The starting design was an antibody Fv directed against a DNA-binding protein from Clostridium. It sat over a short target loop and the helices on either side, with the heavy chain making most of the contacts. Nothing here was measured in the laboratory: structures and binding effects alike were computed.

Target sequence: MAEIKDRLKCERLRKDLNQTELAKFLNVSKQTVSNWENGNRIPDTLTLSKLADFFNCSVDYILGRSENRNGIISKANIDGSNYEFELDKSIFPNGITREQMINYIKELEDRNKELEKEAEISRKLKEAGFDFNPDK

Starting design: VH: EVQLVESGGGLVQPGGSLRLSCAASGFTFSDYRMHWVRQAPGKGLEWVSAINSQGDITYYADSVKGRFTISRDNSKNTLYLQMNSLRAEDTAVYYCARVVFLFVSDVKFIDVWGQGTLVTVSS VL: DIQMTQSPSSLSASVGDRVTITCQASQDIGDELNWYQQKPGKAPKLLIYDTTSLHTGVPSRFSGSGSGTDFTFTISSLQPEDIATYYCQQDYGGPATFGQGTKVEIK

Co-folded model of the target and the binder:
């Protein structure tokens, strides 16, 4: 699990910047950046947004809630069930509608049912004495 | 062996344009920040421009801002300097320079220089 | 841009003399200052980085000190091979502005 301090340092170094340069871009002191990267301080909410924009990643990634640089953690309640899943910011820059979310979950459930059917058919054929293991 | 080889210098009239190239070899070019530094005949070093390893952050000296554009093509291991609206005071040898970044100490410096290419701006 | 003012512009000293060159920044740059040596017809060579740190292979007669706006470069005992022009260079942020240079000659 990556910590905020380590993600900030990694993203700064990905841009080939020293702490002074990052501080100047964010209009903060070098000591402020140093305090973030040694774990003494955590950036405030507005600064996290500026960092996410500057590094072109999600706030959830910076916070360590996602391992994907574009990962946005989303929660929904659908038919009394709570869902938590990760959206890709590059695919859904404006988020998704409730309808799109329901349709996506339904497609995953249908795909999973298809895979369960395929596994059950394969198991039944083996029990009946057929061994279908084609390398396709 | 690490090498930087500049090209594209020459004689040009005031107001003209030139594009300098710097071919890099012997190291992973895409990992390094690069600079252009110039030296007028008989004069000192003058920093001109810098570009980070990804090519998305650039810096310019005030004397060239708005006229010069630094860029890089990491797939070709080449650094560029597009020079427009050239003036007599731009006459210099132009050096391509590699920057080392010491991650732990947060320090950077120029460790490799090219041999330079002469740009002469004269009527 | 940060201005770097080097002094003197030239000096002449005897072999064995202590040589001191100063560099003043137009604003506080902490310890973010490098020193380079350039011999005639050659590209510059790094001597000192981050104010005081000797680059690999640099003789111990070279040293640097200072912080903030005022920096000093010292050759403790001048050698014939030290004839060159010396430059300070600020490393503060992205720009890398140089001082005007100090030409060092042997009497």
């Amino acid at each position: 699990m990556a910590e905020i301090k380590d993600r900030l340092k990694c993203e700064r170094l990905r841009k080939d910047l020293n702490q002074t340069e990052l501080a100047k871009f964010l209009n903060v002191s070098k000591q402020t950046v140093s305090n973030w990267e040694n774990g003494n301080r955590i950036p405030d909410t507005l600064t996290l947004s500026k960092l996410a924009d500057f590094f072109n990643c999600s706030v959830d990634y910076i916070l360590g809630r996602s391992e994907n640089r574009n990962g946005i953690i989303s929660k929904a309640n659908i038919d009394g069930s709570n869902y938590e899943f990760e959206l890709d910011k590059s695919i859904f820059p404006n988020g998704i509608t409730r309808e799109q979310m329901i349709n996506y979950i339904k497609e995953l459930e249908d795909r999973n049912k298809e895979l369960e059917k395929e596994a059950e058919i394969s198991r039944k054929l083996k029990e009946a004495g057929f061994d279908f293991n084609p390398d396709k | 062996e690490v090498q930087l080889v500049e090209s594209g210098g020459g004689l040009v009239q005031p107001g003209g344009s030139l594009r300098l190239s710097c071919a890099a070899s012997g190291f992973t070019f895409s990992d390094y920040r690069m600079h252009w530094v110039r030296q007028a005949p008989g004069k000192g070093l003058e920093w001109v421009s810098a570009i980070n390893s990804q090519g998305d952050i650039t810096y310019y000296a005030d004397s060239v801002k708005g006229r010069f554009t630094i860029s890089r093509d990491n797939s070709k291991n080449t650094l560029y300097l597009q020079m427009n609206s050239l003036r007599a005071e731009d006459t210099a040898v132009y050096y391509c320079a590699r920057v080392v970044f010491l991650f732990v100490s947060d320090v950077k410096f120029i460790d490799v220089w090219g041999q330079g290419t002469l740009v002469t701006v004269s009527s | 841009d940060i201005q770097m003012t080097q002094s003197p512009s030239s000096l002449s000293a005897s072999v064995g003399d202590r040589v001191t060159i100063t560099c003043q920044a137009s604003q506080d740059i902490g310890d973010e200052l490098n020193w380079y040596q350039q011999k005639p017809g050659k590209a510059p060579k790094l001597l000192i980085y981050d104010t005081t740190s000797l680059h690999t292979g640099v003789p111990s007669r070279f040293s640097g000190s200072g912080s903030g706006t005022d920096f000093t470069f010292t050759i403790s005992s001048l050698q014939p091979e030290d004839i060159a022009t010396y430059y300070c260079q600020q490393d503060y942020g992205g720009p890398a502005t140089f001082g005007q240079g100090t030409k060092v000659e042997i009497k």

Residues are numbered sequentially along each chain, and binder residues are labelled heavy or light. Heavy Arg33 formed a salt bridge with target Glu21, while CDR-H2 lay along target Lys15, Asp16, Leu17 and Phe25. From CDR-H3, heavy Phe101 and Phe103 rested on target Leu13, and heavy Asp106 paired with target Arg12. Light Glu32 and Tyr92 met target Thr20, with the glutamate also reaching target Lys30. Each mutant was compared with its parent, the best design up to that point.

## Mutant 1

The predicted effect of heavy Q54G/D56G on affinity was strongly detrimental. In the parent, heavy Gln54 only grazed target Arg14 and Lys15, but heavy Asp56 formed a salt bridge with Lys15. The mutant could not be placed reliably on the target. Losing the charge pair may have been responsible, as may the flexibility of a glycine-rich CDR-H2.

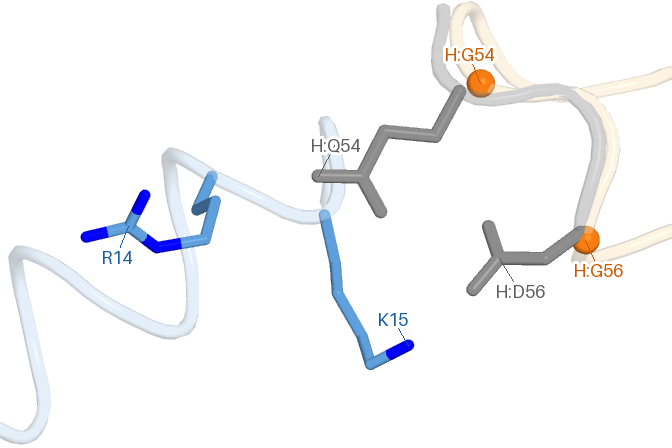
Heavy Q54G/D56G beside target Arg14 and Lys15, with old side chains in gray, new ones in orange and target residues in blue. Throughout, dashed lines are the polar contacts of just the one model drawn; the text goes by what most predictions agree on, which may be fewer bonds.

## Mutant 2

One would expect the light Y92W mutant to bind about as tightly as the parent. The CDR-L3 tyrosine lay against target Thr20, and the larger tryptophan kept that contact while reaching target Lys24. The extra packing brought no clear benefit, so the tyrosine stayed.

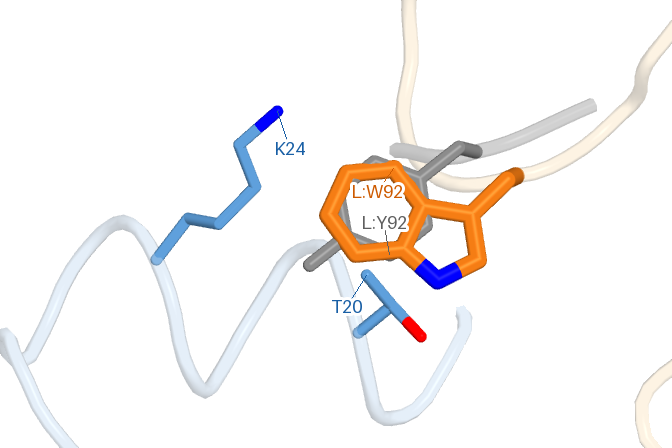
Light Y92W with target Thr20 and Lys24.

## Mutant 3

After heavy Q54G/V104E, the binder was predicted to hold the target more tightly, and it became the parent. Heavy Gly54 gave up the glutamine's marginal contacts, and neither valine nor glutamate at heavy 104 touched the target consistently. Nearby, heavy Asn52 gained packing against target Asp16, perhaps through a small adjustment of CDR-H2. Neither mutation could be credited alone, but the tolerance of Gly54 pointed to D56G as the likelier problem in mutant 1.

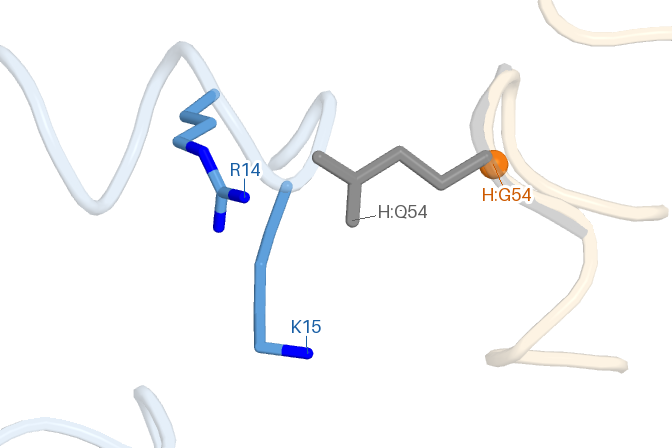
Heavy Q54G near target Arg14 and Lys15.

## Mutant 4

Swapping in heavy S53R/Y59Q and light E32N gave a far weaker predicted binder. Heavy Ser53 had nestled against target Asp16, hydrogen-bonding through its backbone. Heavy Tyr59 had bonded to target Glu21 and packed on Phe25, and light Glu32 had engaged target Thr20 and Lys30. No dependable binding mode emerged. Crowding by arginine, loss of the aromatic ring and loss of the charge were all plausible causes.

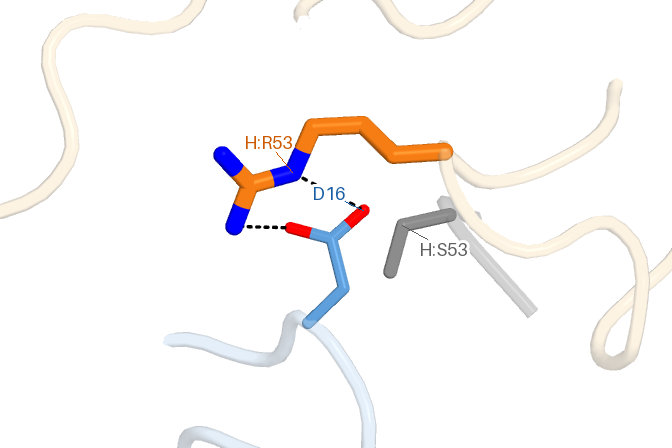
Heavy S53R beside target Asp16.

## Mutant 5

Heavy S53K/D106Q with light G93Y had a strongly detrimental predicted effect on affinity. Heavy Asp106 had paired with target Arg12, packed on Asn18 and Gln19, and bonded to the Gln19 backbone. Glutamine removed its charge, while bulky residues replaced heavy Ser53 against target Asp16 and light Gly93 at the edge of target Thr20, Glu21 and Lys24. The mutant's position on the target was uncertain, and the causes could not be separated.

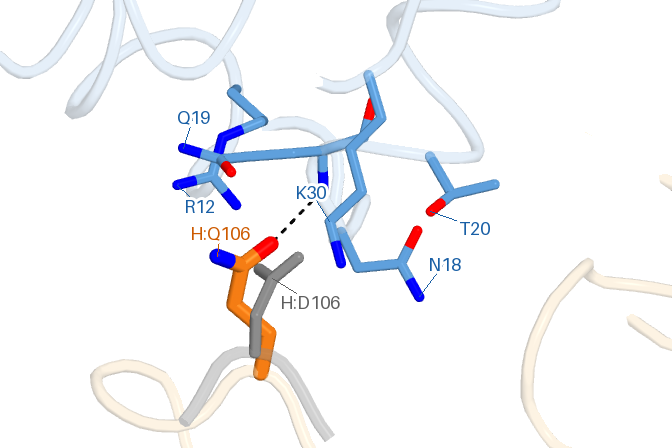
Heavy D106Q among target Arg12, Asn18, Gln19, Thr20 and Lys30.

## Mutant 6

The heavy I57H mutant would be expected to bind far more weakly than the parent. The CDR-H2 isoleucine had packed against target Lys15, Leu17 and Phe25, a largely nonpolar patch, and with histidine no convincing complex formed in the prediction. As the only mutation, it was the cause. A flat, polar ring probably fitted this patch less well than a branched hydrocarbon.

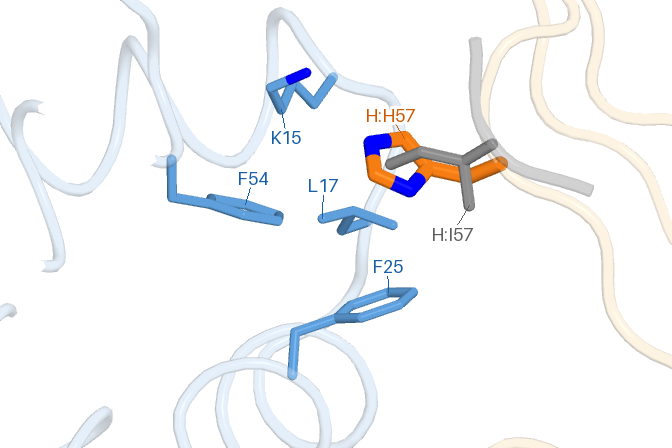
Heavy I57H with target Lys15, Leu17, Phe25 and Phe54.

## Mutant 7

With heavy Y32L/D106Y, the modelled hold on the target was much looser than the parent's. Heavy Tyr32 in CDR-H1 had only brushed target Asp16, whereas heavy Asp106 had tied together target Arg12, Asn18 and Gln19. No reliable placement was found. A large neutral ring in that polar site was the more obvious suspect, although the leucine may have contributed.

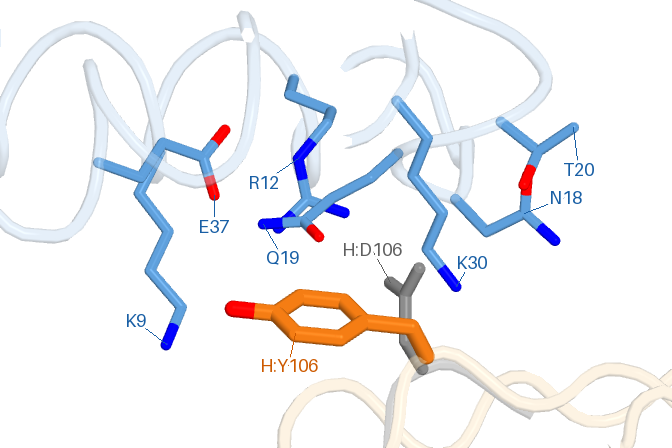
Heavy D106Y, laid onto the parent's pose, with target Arg12, Asn18, Gln19, Thr20 and Lys30 among the residues drawn.

## Mutant 8

Introducing heavy F103P made a stronger predicted binder, which became the parent. Proline packed on target Leu13 as phenylalanine had, and light Glu32 gained packing against target Thr20. These contacts hardly explained the gain. Because proline restricts the backbone, it may have steadied CDR-H3 in a shape suited to the target.

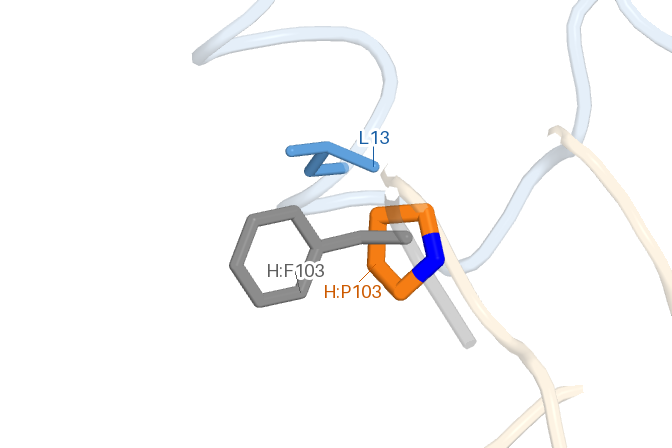
Heavy F103P against target Leu13.

## Mutant 9

The computed effect of heavy D106N/K108N with light E32Q was a large loss of affinity. In this parent, heavy Asp106 formed salt bridges with target Arg12 and Lys30, heavy Lys108 with target Glu21, and light Glu32 with target Lys30. The neutral amides lost all of these. Heavy Asn106 still hydrogen-bonded to Arg12, but the other two only grazed target Asn18.

Elsewhere, heavy Arg33 lost its salt bridge to target Asp16, and heavy Tyr59 its bond to target Glu21. New hydrogen bonds to target Asp16 and Asn18 did not compensate, which suggested that charge pairing mattered here.

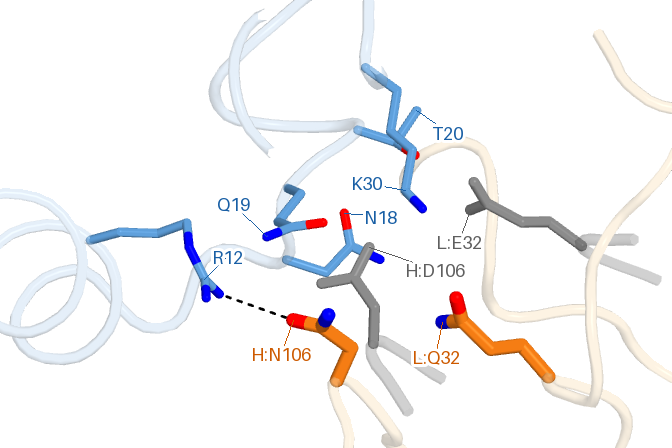
Heavy D106N and light E32Q with target Arg12, Asn18, Gln19, Thr20 and Lys30.

## Mutant 10

One would expect heavy F101Y to leave binding about as tight as the parent's. Phenylalanine had packed on target Leu13, Leu17 and Asn18. Tyrosine added a hydrogen bond to target Arg12 but let go of Leu17, and heavy Pro103 lost its contact with Leu13. Gains and losses apparently cancelled, and the parent was retained.

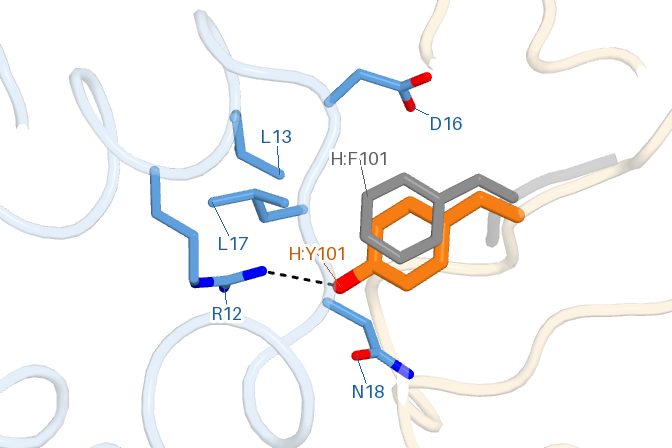
Heavy F101Y with target Arg12, Leu13, Asp16, Leu17 and Asn18.

## Mutant 11

After light G94T, the binder was predicted to hold the target far more loosely. The CDR-L3 glycine had scarcely reached target Glu21, whereas threonine hydrogen-bonded to it and, through its backbone, to target Lys24. However, heavy Tyr59 lost its own bond to Glu21, heavy Arg33 its salt bridge to target Asp16, and heavy Ser53 its packing there. The added side chain seemed to win local bonds by disturbing a more valuable network.

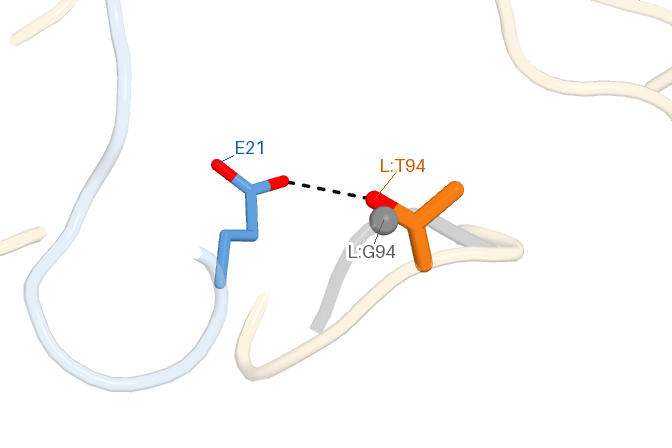
Light G94T beside target Glu21.

## Mutant 12

Swapping in heavy L102D and light Y92D produced a weaker predicted binder. Heavy 102 made no lasting target contact before or after. Light Tyr92 had packed on target Thr20 and Lys24, while aspartate only skimmed Asn18 and Thr20. CDR-H3 also rearranged its contacts: heavy Glu104 gained a salt bridge with target Lys9, but heavy Asp106 lost the one with target Arg12, and heavy Phe101 left target Leu13. Either mutation could have been responsible.

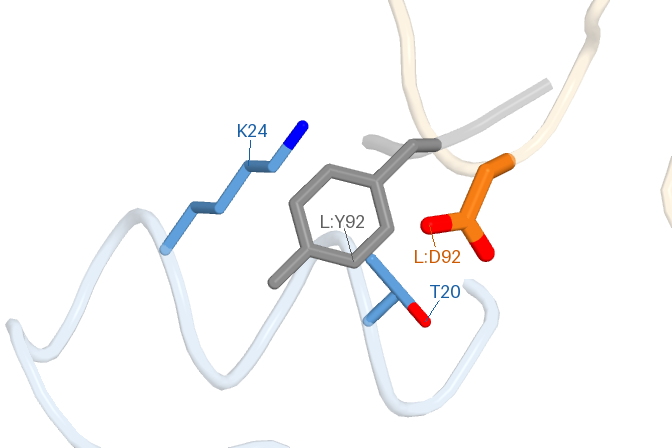
Light Y92D with target Thr20 and Lys24.

## Mutant 13

The predicted effect of heavy F101Y/K108F with light D31T was beneficial, and this mutant became the parent. Heavy Tyr101 again bonded to target Arg12, and heavy Pro103 again left target Leu13. Heavy Phe108 traded the lysine's salt bridge with target Glu21 for packing across target Asp16, Leu17 and Asn18. Light 31 had no steady contact in either form.

Since F101Y alone had changed little, the likeliest explanation was Phe108 covering the target loop, including the Leu17 that tyrosine released. K108F was never tested alone, however.

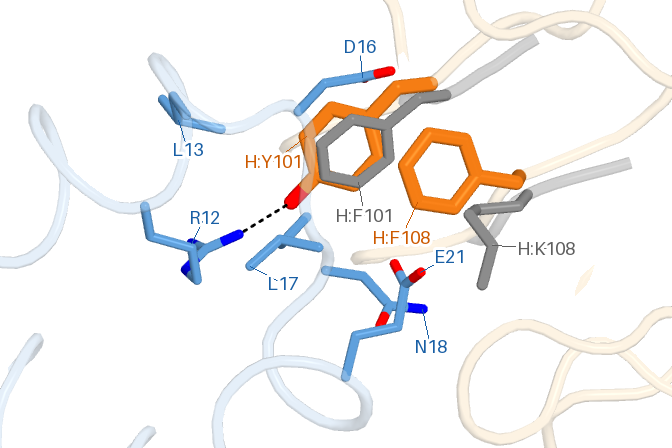
Heavy F101Y/K108F with target Arg12, Leu13, Asp16, Leu17, Asn18 and Glu21.

## Mutant 14

One would expect the heavy D56Y/Y101W/D106N mutant to bind far more weakly than the parent. Heavy Tyr56 merely packed on target Lys15, where aspartate had formed a salt bridge. Heavy Trp101 reached target Leu17 but gave up the hydrogen bond to target Arg12. Heavy Asn106 kept its bonds to target Asn18 and Gln19 and added one to Thr20, yet lost the salt bridges to Arg12 and Lys30. Leaving these basic residues with fewer polar partners probably outweighed the new contacts.

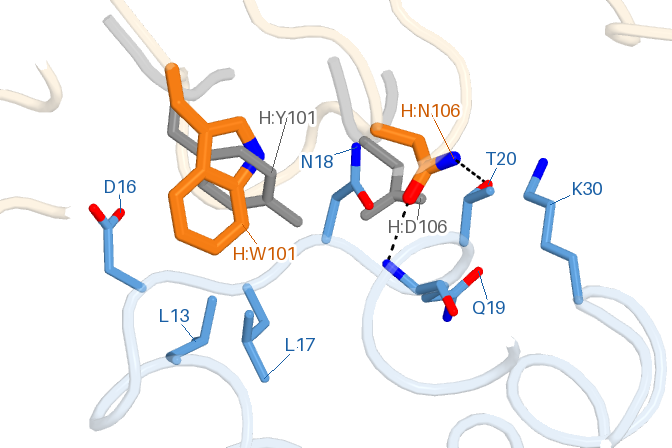
Heavy Y101W/D106N with target Leu13, Asp16, Leu17, Asn18, Gln19, Thr20 and Lys30.

## The resulting design

Mutant 13 was the best overall, carrying heavy Q54G/F101Y/F103P/V104E/K108F and light D31T. Its interface was modelled with confidence, and it was predicted to bind far better than the starting design.

Final design: VH: EVQLVESGGGLVQPGGSLRLSCAASGFTFSDYRMHWVRQAPGKGLEWVSAINSGGDITYYADSVKGRFTISRDNSKNTLYLQMNSLRAEDTAVYYCARVVYLPESDVFFIDVWGQGTLVTVSS VL: DIQMTQSPSSLSASVGDRVTITCQASQDIGTELNWYQQKPGKAPKLLIYDTTSLHTGVPSRFSGSGSGTDFTFTISSLQPEDIATYYCQQDYGGPATFGQGTKVEIK

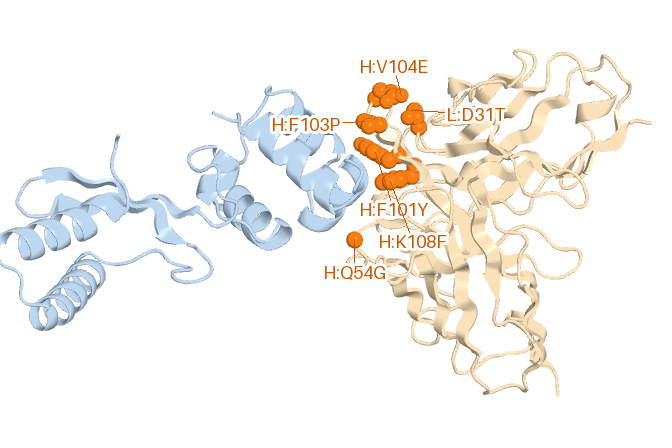
The whole final complex, with the target in pale blue, the binder in pale orange and side chains that differ from the start as orange spheres.

## What this target wanted

The predictions favored a binder that covered the target's Asp16–Asn18 loop and matched the charges around it. Acidic side chains suited heavy 56, facing target Lys15, heavy 106, facing Arg12 and Lys30, and light 32, also facing Lys30. Every mutant that removed one of these acids fared far worse, though each carried other mutations too. Heavy Arg33 and Tyr59 served the target's acidic residues, the arginine pairing with Asp16 and Glu21 and the tyrosine bonding to Glu21.

For packing, the models favored aliphatic heavy Ile57 against target Leu17 and Phe25, phenylalanine or tyrosine at heavy 101, and an aromatic ring at light 92. Proline helped at heavy 103, and phenylalanine probably did at heavy 108. The changes to avoid were histidine at heavy 57, threonine in place of light Gly94 and, less certainly, long basic side chains at heavy 53. Above all, the predictions favored keeping the charged network around the target loop over adding contacts at its expense.